Student: How does a small protein grip a surface of strands and loops where greasy side chains lie among charges of both signs, all of which cost energy to strip of water? That is the problem posed by the sHSP domain of the pea mitochondrial 22 kDa heat shock protein.

The target is: VLSAASRRGWDARETEDALFLRLDMPGLGKEDVKISVEQNTLTIKGEEGAKESEEKEKSGRRFSSRIDLPEKLYKIDVIKAEMKNGVLKVTVPKMKEEERNNVINVKVD

The starting minibinder, of 81 residues, is: SEEEKKRIYEVIKEFIRENYEYLERLPKYPSVHLPPEYRRRLGIEELVVVMMKRIPRKGKPPVFEVRAILFNYEEEGSSHQ

A model of the two together, with the target as the first chain:
């Protein structure tokens, strides 16, 4: 049986206009989280426990997630992220097909 | 890597085929955590697939298009077991 409400602390929801991602990172603030995009893969990393002592102990909790975003579906240059109450919310606006200006025709032989 | 993406997509297609009746009842944009029997074949600890349900032509059954894939490798944060 599949669970649509899995309690993994992650969730993703797509609407007509955007993709919304929610990642639970309890105890982390926005300075603990790094988000990068490389080759259409969004990498989100968080590290707890280093913001106070700054000792590079690295025993704190770490979060690492990758999101593969198929090419030409999303405007990755305008991705927005907000950290609030230990929850990272990422908004990825969608492209409309005509805005991509790149029609890929696949030959069928 | 492109080969990795191809393997992930093939497993996702299999999941869709085997669970079609369940997915068909979901809203237009299903978001599903794949069960272990699928994700373990890829060496992935968590796999969430965002899909869009589309009717390719009037009178045809819906198909599901992959819109985003969230996944963790078991490199760092997976040591729960």
């Amino acid at each position: 049986v599949l669970s649509a409400a899995s309690r993994r602390g992650w969730d993703a929801r797509e609407t007509e206009d955007a993709l919304f991602l929610r990642l639970d990172m309890p105890g982390l603030g926005k300075e603990d989280v790094k988000i990068s995009v490389e080759q259409n893969t969004l990498t989100i990393k968080g590290e707890e426990g280093a913001k106070e002592s700054e000792e590079k102990e690295k025993s704190g909790r770490r979060f690492s997630s990758r999101i593969d975003l198929p090419e030409k579906l999303y405007k990755i240059d305008v991705i927005k992220a907000e950290m609030k109450n230990g929850v990272l919310k990422v908004t990825v606006p969608k492209m409309k097909e005509e805005e991509r200006n790149n029609v890929i025709n696949v030959k069928v032989d | 890597s492109e080969e990795e993406k191809k393997r992930i997509y093939e497993v996702i297609k299999e999941f869709i085929r085997e669970n079609y009746e369940y997915l068909e009842r979901l809203p237009k944009y299903p978001s599903v955590h794949l069960p272990p029997e699928y994700r373990r074949r890829l060496g992935i600890e968590e796999l969430v697939v965002v899909m869009m349900k589309r009717i390719p032509r009037k009178g045809k059954p819906p198909v599901f298009e992959v819109r985003a894939i969230l996944f963790n490798y078991e490199e760092e944060g997976s040591s729960h077991q």

Tutor: All structures and binding changes here are computed predictions, not measurements. At the start, the binder's third strand pairs backbone to backbone with target Arg66 and Asp68, while binder Leu70 rests against target Trp10, Ala12, Leu21 and Ile67.

Student: Take asparagine in place of Lys28 and valine in place of Glu75, both in binder loops. Lys28 forms a salt bridge with target Glu16; Glu75 has no lasting partner. True or false: binding changes very little.

Tutor: False; predicted binding deteriorates. The bridge disappears, while Val75 meets target Arg62. Losing the charge pair may be the cost, though neither edit is tested alone.

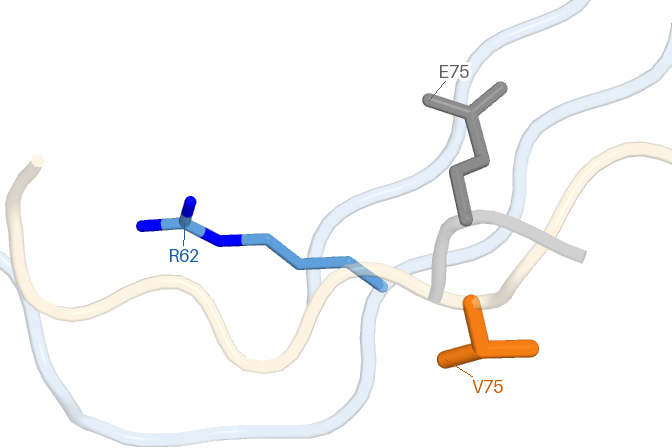
Valine in place of Glu75 by target Arg62, old binder overlaid on the new pose, with the old side chain gray, the new orange and target residues blue. The close-ups each come from a single predicted structure, whose polar contacts are dashed; the description keeps to bonds found in a majority of the models.

Student: Is glutamate in place of His33, with isoleucine in place of Arg67, a downgrade? His33, on the first strand, grazes target Trp10. Arg67, on the third, bridges to target Glu14 and touches target Leu73, but sits near the target's positive Lys94.

Tutor: No, a lateral move in the predictions. The pose shifts, Glu33 skims target Ala4, and Ile67 keeps the packing. Losing an attraction and a repulsion together may even out.

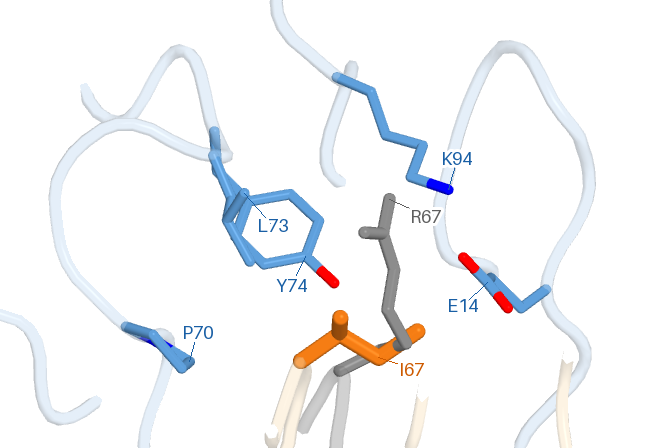
Isoleucine in place of Arg67, with target Glu14, Leu73 and Lys94.

Student: Binder Phe71 lies against target Arg66, and the following loop residue, Asn72, against target Trp10. True or false: asparagine in place of Phe71 and glutamine in place of Asn72 would boost affinity.

Tutor: False; modelled affinity stays level. Asn71 retains the backbone hydrogen bond to target Arg66, which needs no ring. Gln72 hydrogen-bonds to target Trp10, perhaps offsetting the lost packing.

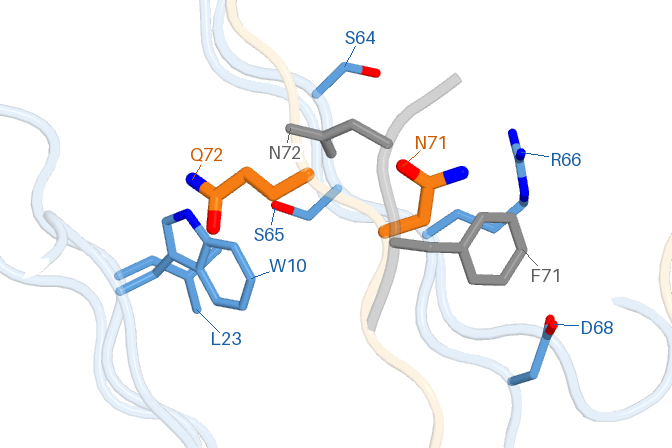
Asparagine in place of Phe71 and glutamine in place of Asn72, with target Trp10 and Arg66.

Student: How do glutamate in place of Lys13 and threonine in place of Ser31 change affinity? Helical Lys13 has no stable contact; Ser31, on the first strand, hydrogen-bonds to the backbone of target Ala12.

Tutor: They probably leave it unchanged, by prediction. Thr31 loses that bond, but the pose shifts and binder Lys5 bonds to target Gln39, possibly compensating.

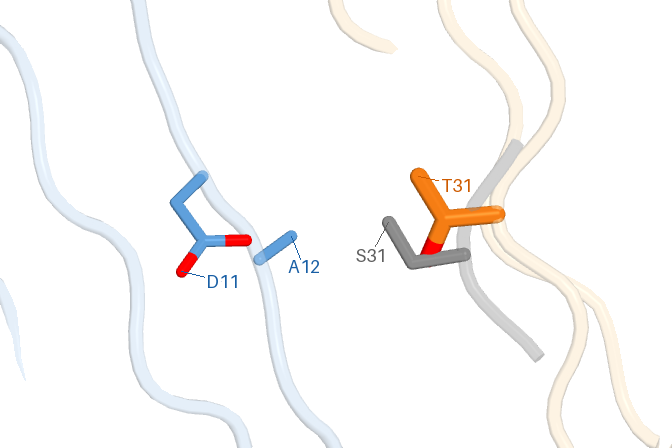
Threonine in place of Ser31, with target Asp11 and Ala12.

Student: Binder His33 grazes target Trp10, and third-strand Ala68 brushes target Leu19, Ile67 and their neighbours. True or false: serine in place of His33 and valine in place of Ala68 make little difference.

Tutor: False; computed binding weakens, so the starting design stays. The binder sits differently, with both new residues making only faint contact. Branched valine may crowd the paired strands, but serine could also contribute.

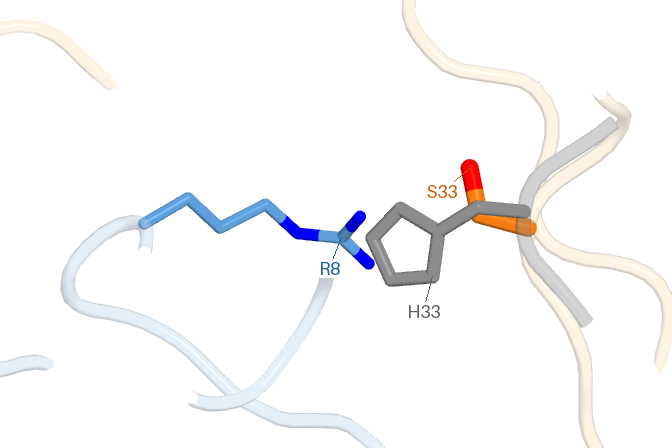
Serine in place of His33 near target Arg8, old binder overlaid on the new pose.

Student: Should leucine in place of Glu2, with glutamate in place of Ser31, count as a downgrade? Helical Glu2 has no regular partner, and Ser31 has its bond to target Ala12.

Tutor: No, a predicted upgrade, and this becomes the best design so far. Glu31 lies against target Trp10 and Ala12, despite the target's negative Asp11 nearby, and Leu2 brushes target Gln39. Glutamate's longer reach may help, but the credit cannot be divided.

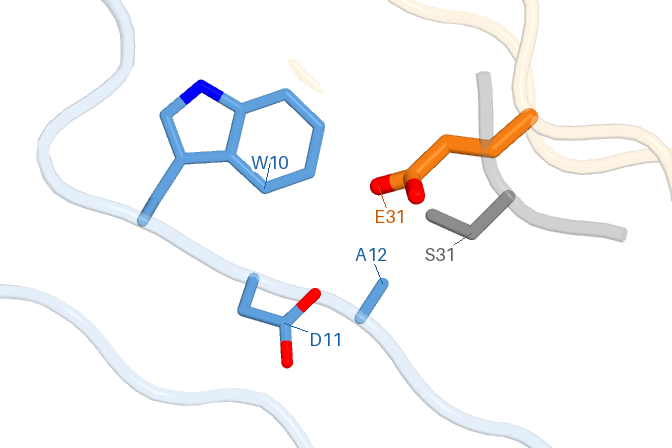
Glutamate in place of Ser31, with target Trp10, Asp11 and Ala12.

Student: Binder Arg67 still bridges to target Glu14, close to target Lys94 and Arg100. True or false: aspartate in place of Arg67 would boost affinity.

Tutor: True, predicted affinity rises, and the edit is kept. In a shifted pose, Asp67 bridges to target Lys94 and retains a backbone bond to target Tyr74, while binder Glu31 pairs with target Arg8. Satisfying the positive neighbourhood apparently outweighs sitting beside target Glu14.

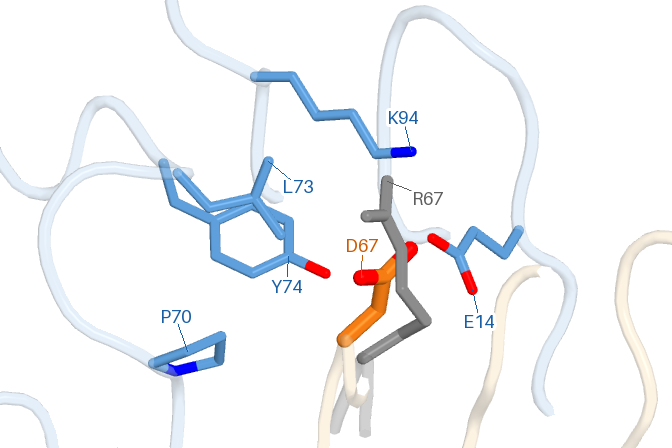
Aspartate in place of Arg67, with target Glu14, Tyr74 and Lys94.

Student: What does lysine in place of Met51 do to affinity? This second-strand methionine nestles against target Ala12 and Leu19.

Tutor: It is expected to raise it, and is carried forward. Lys51 still touches target Ala12 and now hydrogen-bonds to its backbone. A long carbon chain with a donor at its tip plausibly suits an available backbone carbonyl.

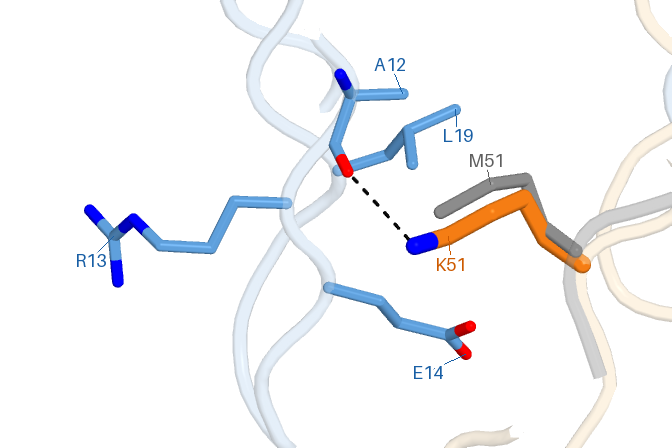
Lysine in place of Met51, with target Ala12, Glu14 and Leu19.

Student: Neither helical Arg25 nor loop Leu47 of the binder holds a contact. True or false: lysine in place of Arg25 and aspartate in place of Leu47 hardly alter binding.

Tutor: True, as modelled, so neither is kept. Lys25 stays free. Asp47 bridges to target Arg8, but binder Glu31 loses that same partner, which looks like an even trade.

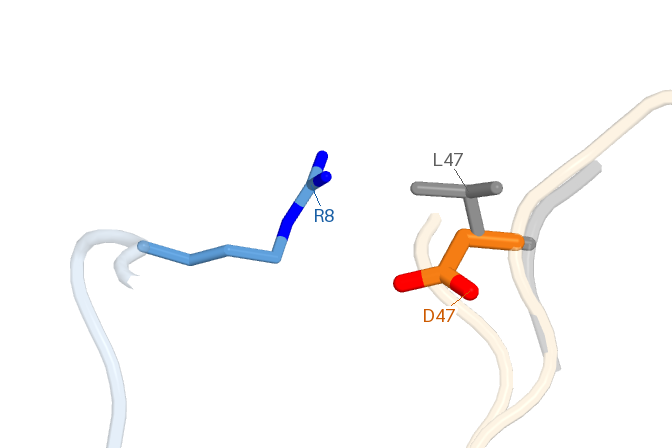
Aspartate in place of Leu47, with target Arg8.

Student: Third-strand Ile69 leans on target Asp68, and their backbones hydrogen-bond. Is lysine in place of Ile69 a downgrade?

Tutor: Yes, a large predicted one. No reliable pose emerges, so contacts cannot explain it. Isoleucine's branched, greasy side chain favors strands and may support the pairing in a way lysine cannot.

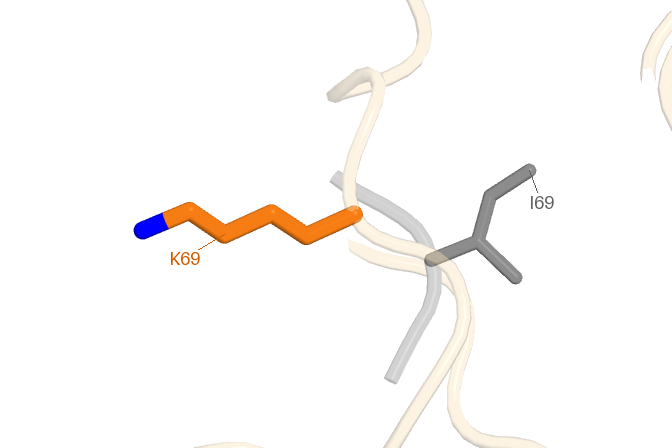
Lysine in place of Ile69, old binder overlaid on the new pose.

Student: Binder His33 now skims target Arg8, and Asp67 has its bridge to target Lys94. True or false: tyrosine in place of His33 and tryptophan in place of Asp67 would strengthen binding.

Tutor: False; computed affinity falls steeply. Tyr33 bonds to target Arg7 and Arg8, and Trp67 lies against target Lys94, but the bridge is gone, as is binder Lys28's to target Glu16. Added bulk seems a poor substitute for paired charges.

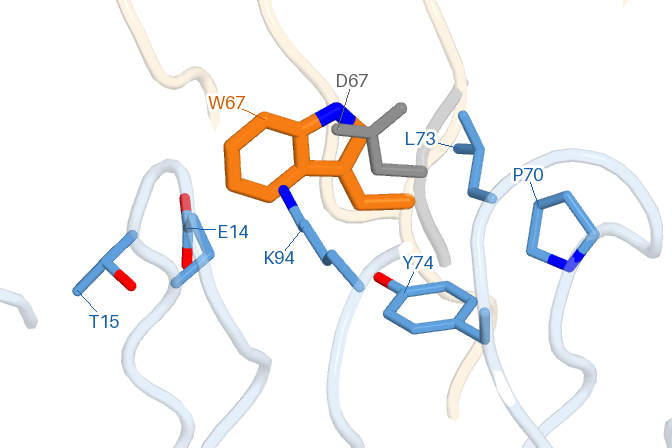
Tryptophan in place of Asp67, with target Glu14, Thr15 and Lys94.

Student: How does affinity respond to asparagine in place of Asp67, the partner of target Lys94, plus serine in place of Ala68, which lightly touches target Leu19 and Ile67?

Tutor: It is predicted to drop sharply, with no trustworthy pose to inspect. Removing the charge or putting a hydroxyl beside greasy residues could each be responsible.

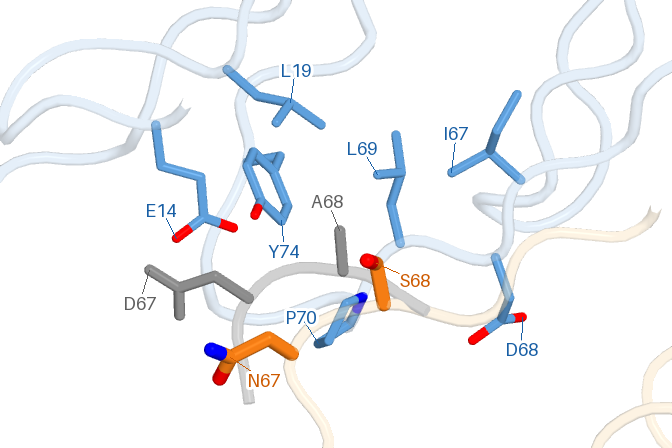
Asparagine in place of Asp67 and serine in place of Ala68, with target Glu14, Leu19 and Ile67.

Student: Binder Glu75 now bridges to target Arg61, as binder Asp67 does to target Lys94. True or false: tryptophan in place of Asp67 with aspartate in place of Glu75 changes little.

Tutor: False; modelled binding deteriorates greatly. Both bridges vanish, although Trp67 still packs, and the shorter Asp75 makes only glancing contacts. Binder Lys28 and Tyr29 again lose their bonds to target Glu16, which casts suspicion on the shared tryptophan.

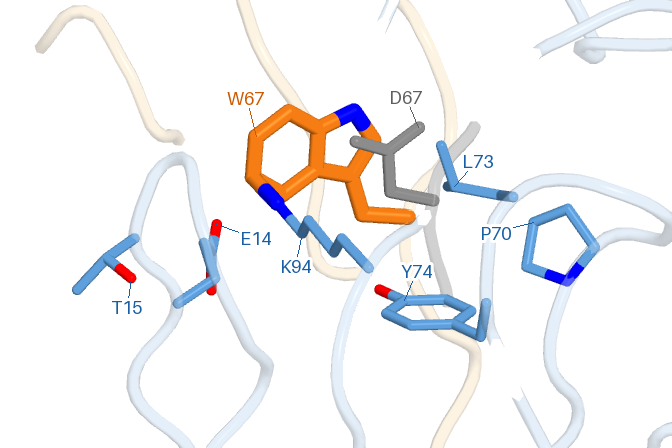
Tryptophan in place of Asp67, with target Glu14, Leu73 and Lys94.

Student: Is the variant with glutamate in place of Leu2 and proline in place of Val66 a step down? Leu2 has no persistent contact; third-strand Val66 just reaches target Pro70.

Tutor: Yes, a long step down in the predictions, leaving no dependable pose. Proline lacks a backbone amide hydrogen and may distort this strand, though its effect is not isolated.

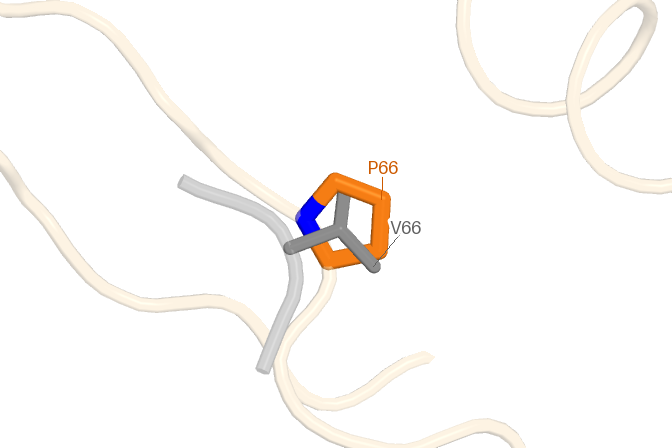
Proline in place of Val66 on the binder.

Student: In the binder's tail, Tyr73 touches target Trp10, Leu23 and Phe63, among others, and bonds to the backbone of target Asp24; Ser79 is unengaged. True or false: leucine in place of Tyr73 and asparagine in place of Ser79 would boost affinity.

Tutor: True, predicted affinity goes up, making this the best design so far. Leu73 keeps only target Trp10, and Asn79 stays free. Binder Glu31 and His33 also settle against that tryptophan, and binder Asn72 gains a backbone bond to target Ser65. The smaller leucine may let its neighbours fit better, though it is not tested alone.

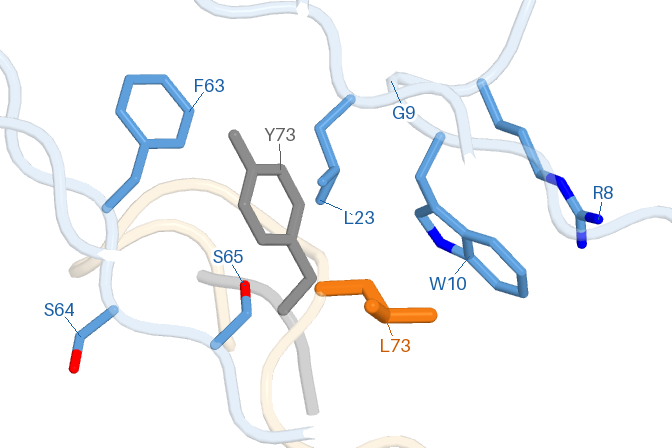
Leucine in place of Tyr73, with target Trp10, Leu23 and Phe63.

Student: How do arginine in place of Lys5 and valine in place of Ile69 affect affinity? Helical Lys5 bonds to target Gln39 and Thr41; Ile69 pairs with target Asp68.

Tutor: They are expected to leave it unchanged, and are not retained. Arg5 exchanges target Thr41 for target Asp68 and Leu69. Val69 preserves the backbone pairing, consistent with this position wanting a branched, nonpolar residue.

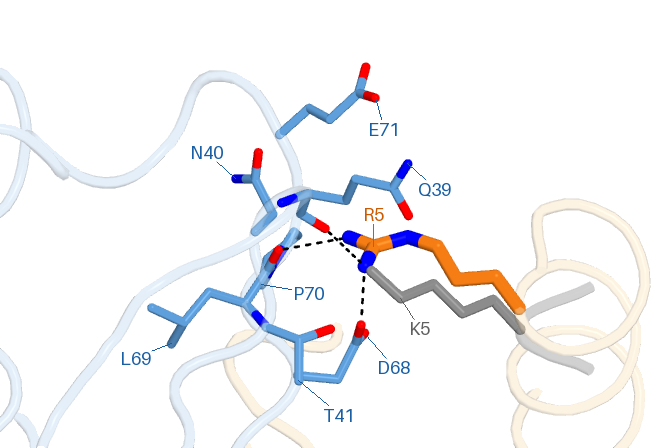
Arginine in place of Lys5, with target Gln39, Asp68 and Leu69.

Student: Binder Glu76, in the tail, holds target Arg62 by backbone bond and salt bridge, and touches target Phe63 and Ser64. True or false: threonine in place of Glu76 changes binding very little.

Tutor: True, by prediction, so glutamate stays. Thr76 loses the bridge but keeps the backbone pairing and adds another hydrogen bond to the backbone of target Arg62, which may compensate.

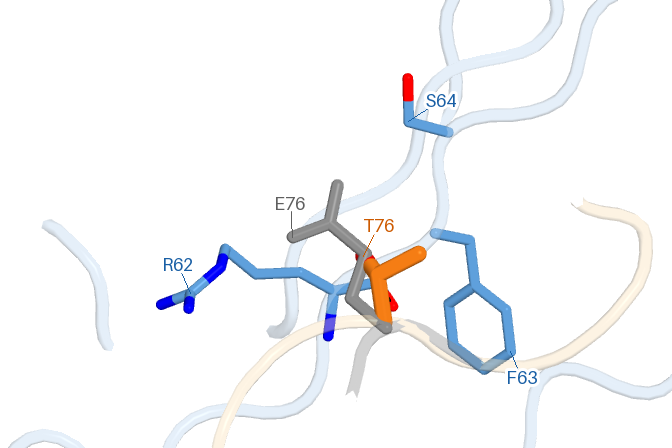
Threonine in place of Glu76, with target Arg62, Phe63 and Ser64.

Student: Is glutamine in place of Glu31, with leucine in place of Asp67, a downgrade? These acids bridge to target Arg8 and Lys94, respectively.

Tutor: Yes, a computed downgrade. Gln31 still touches target Trp10 and Leu67 target Glu14, but both bridges go, along with binder Lys28's to target Glu16. Lost charge pairing is a likely cause.

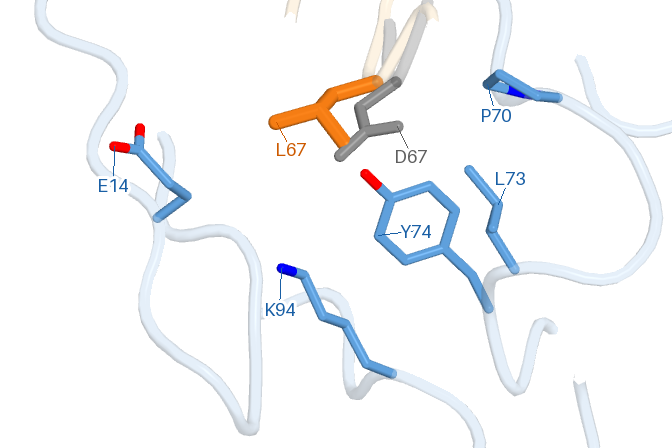
Leucine in place of Asp67, with target Glu14, Tyr74 and Lys94.

Student: Binder Asn72 and Glu76 make backbone bonds to target Ser65 and Arg62. True or false: glutamine in place of Asn72 and phenylalanine in place of Glu76 would raise affinity.

Tutor: False; predicted affinity falls a long way. Phe76 lies against target Leu23, Met25 and Phe63, but both backbone bonds disappear. Since Gln72 is tolerated in an earlier variant, the ring is the likelier cause, perhaps pulling the tail out of line.

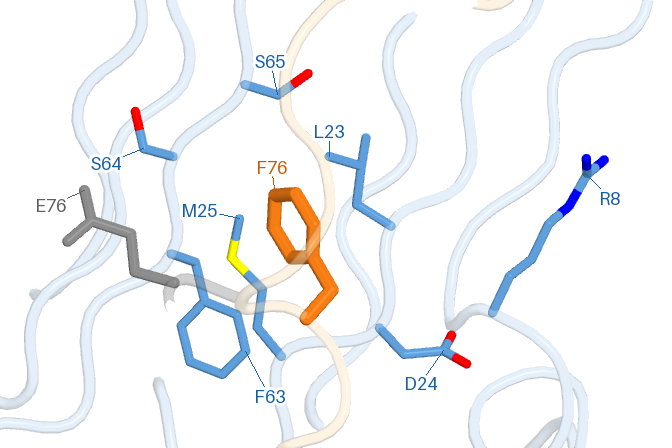
Phenylalanine in place of Glu76 by target Leu23, Met25 and Phe63, old binder overlaid on the new pose.

Student: Which design comes out best overall?

Tutor: The one carrying Leu2, Glu31, Lys51, Asp67, Leu73 and Asn79. It has a confidently modelled interface and is predicted to bind far better than the start.

Its sequence is: SLEEKKRIYEVIKEFIRENYEYLERLPKYPEVHLPPEYRRRLGIEELVVVKMKRIPRKGKPPVFEVDAILFNLEEEGSNHQ

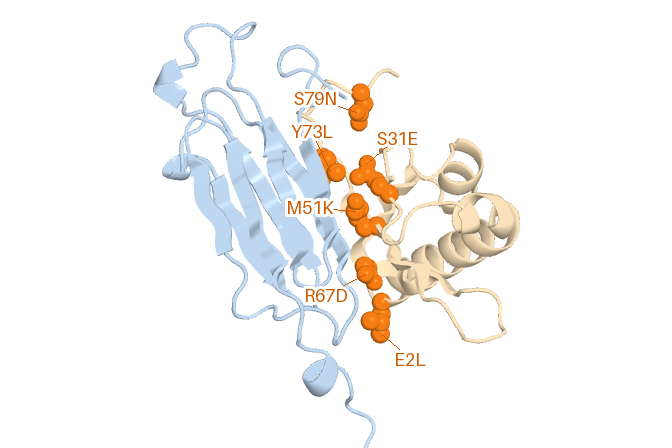
The final complex, target pale blue and binder pale orange, with side chains that differ from the start as orange spheres.

Student: So what does this target want from a binder?

Tutor: The predictions favor backbone pairing along the target from Arg62 to Asp68, through binder positions 69, 71, 72 and 76. That goes with isoleucine or valine at 69, leucine at 70 against target Ile67, and glutamate or threonine at 76.

Around that pairing, they favor binder Asp67 facing target Lys94 and binder Lys51 reaching the backbone of target Ala12, the two gains traceable to single edits. Less directly, they support binder Lys28, Glu31 and Glu75 opposite target Glu16, Arg8 and Arg61, and binder Leu73 against target Trp10.

They disfavor lysine at binder position 69 and, from paired edits, proline at 66, tryptophan or loss of the negative charge at 67, valine or serine at 68, and phenylalanine at 76. Extra packing seems not to pay when it costs backbone bonds or well-placed charges.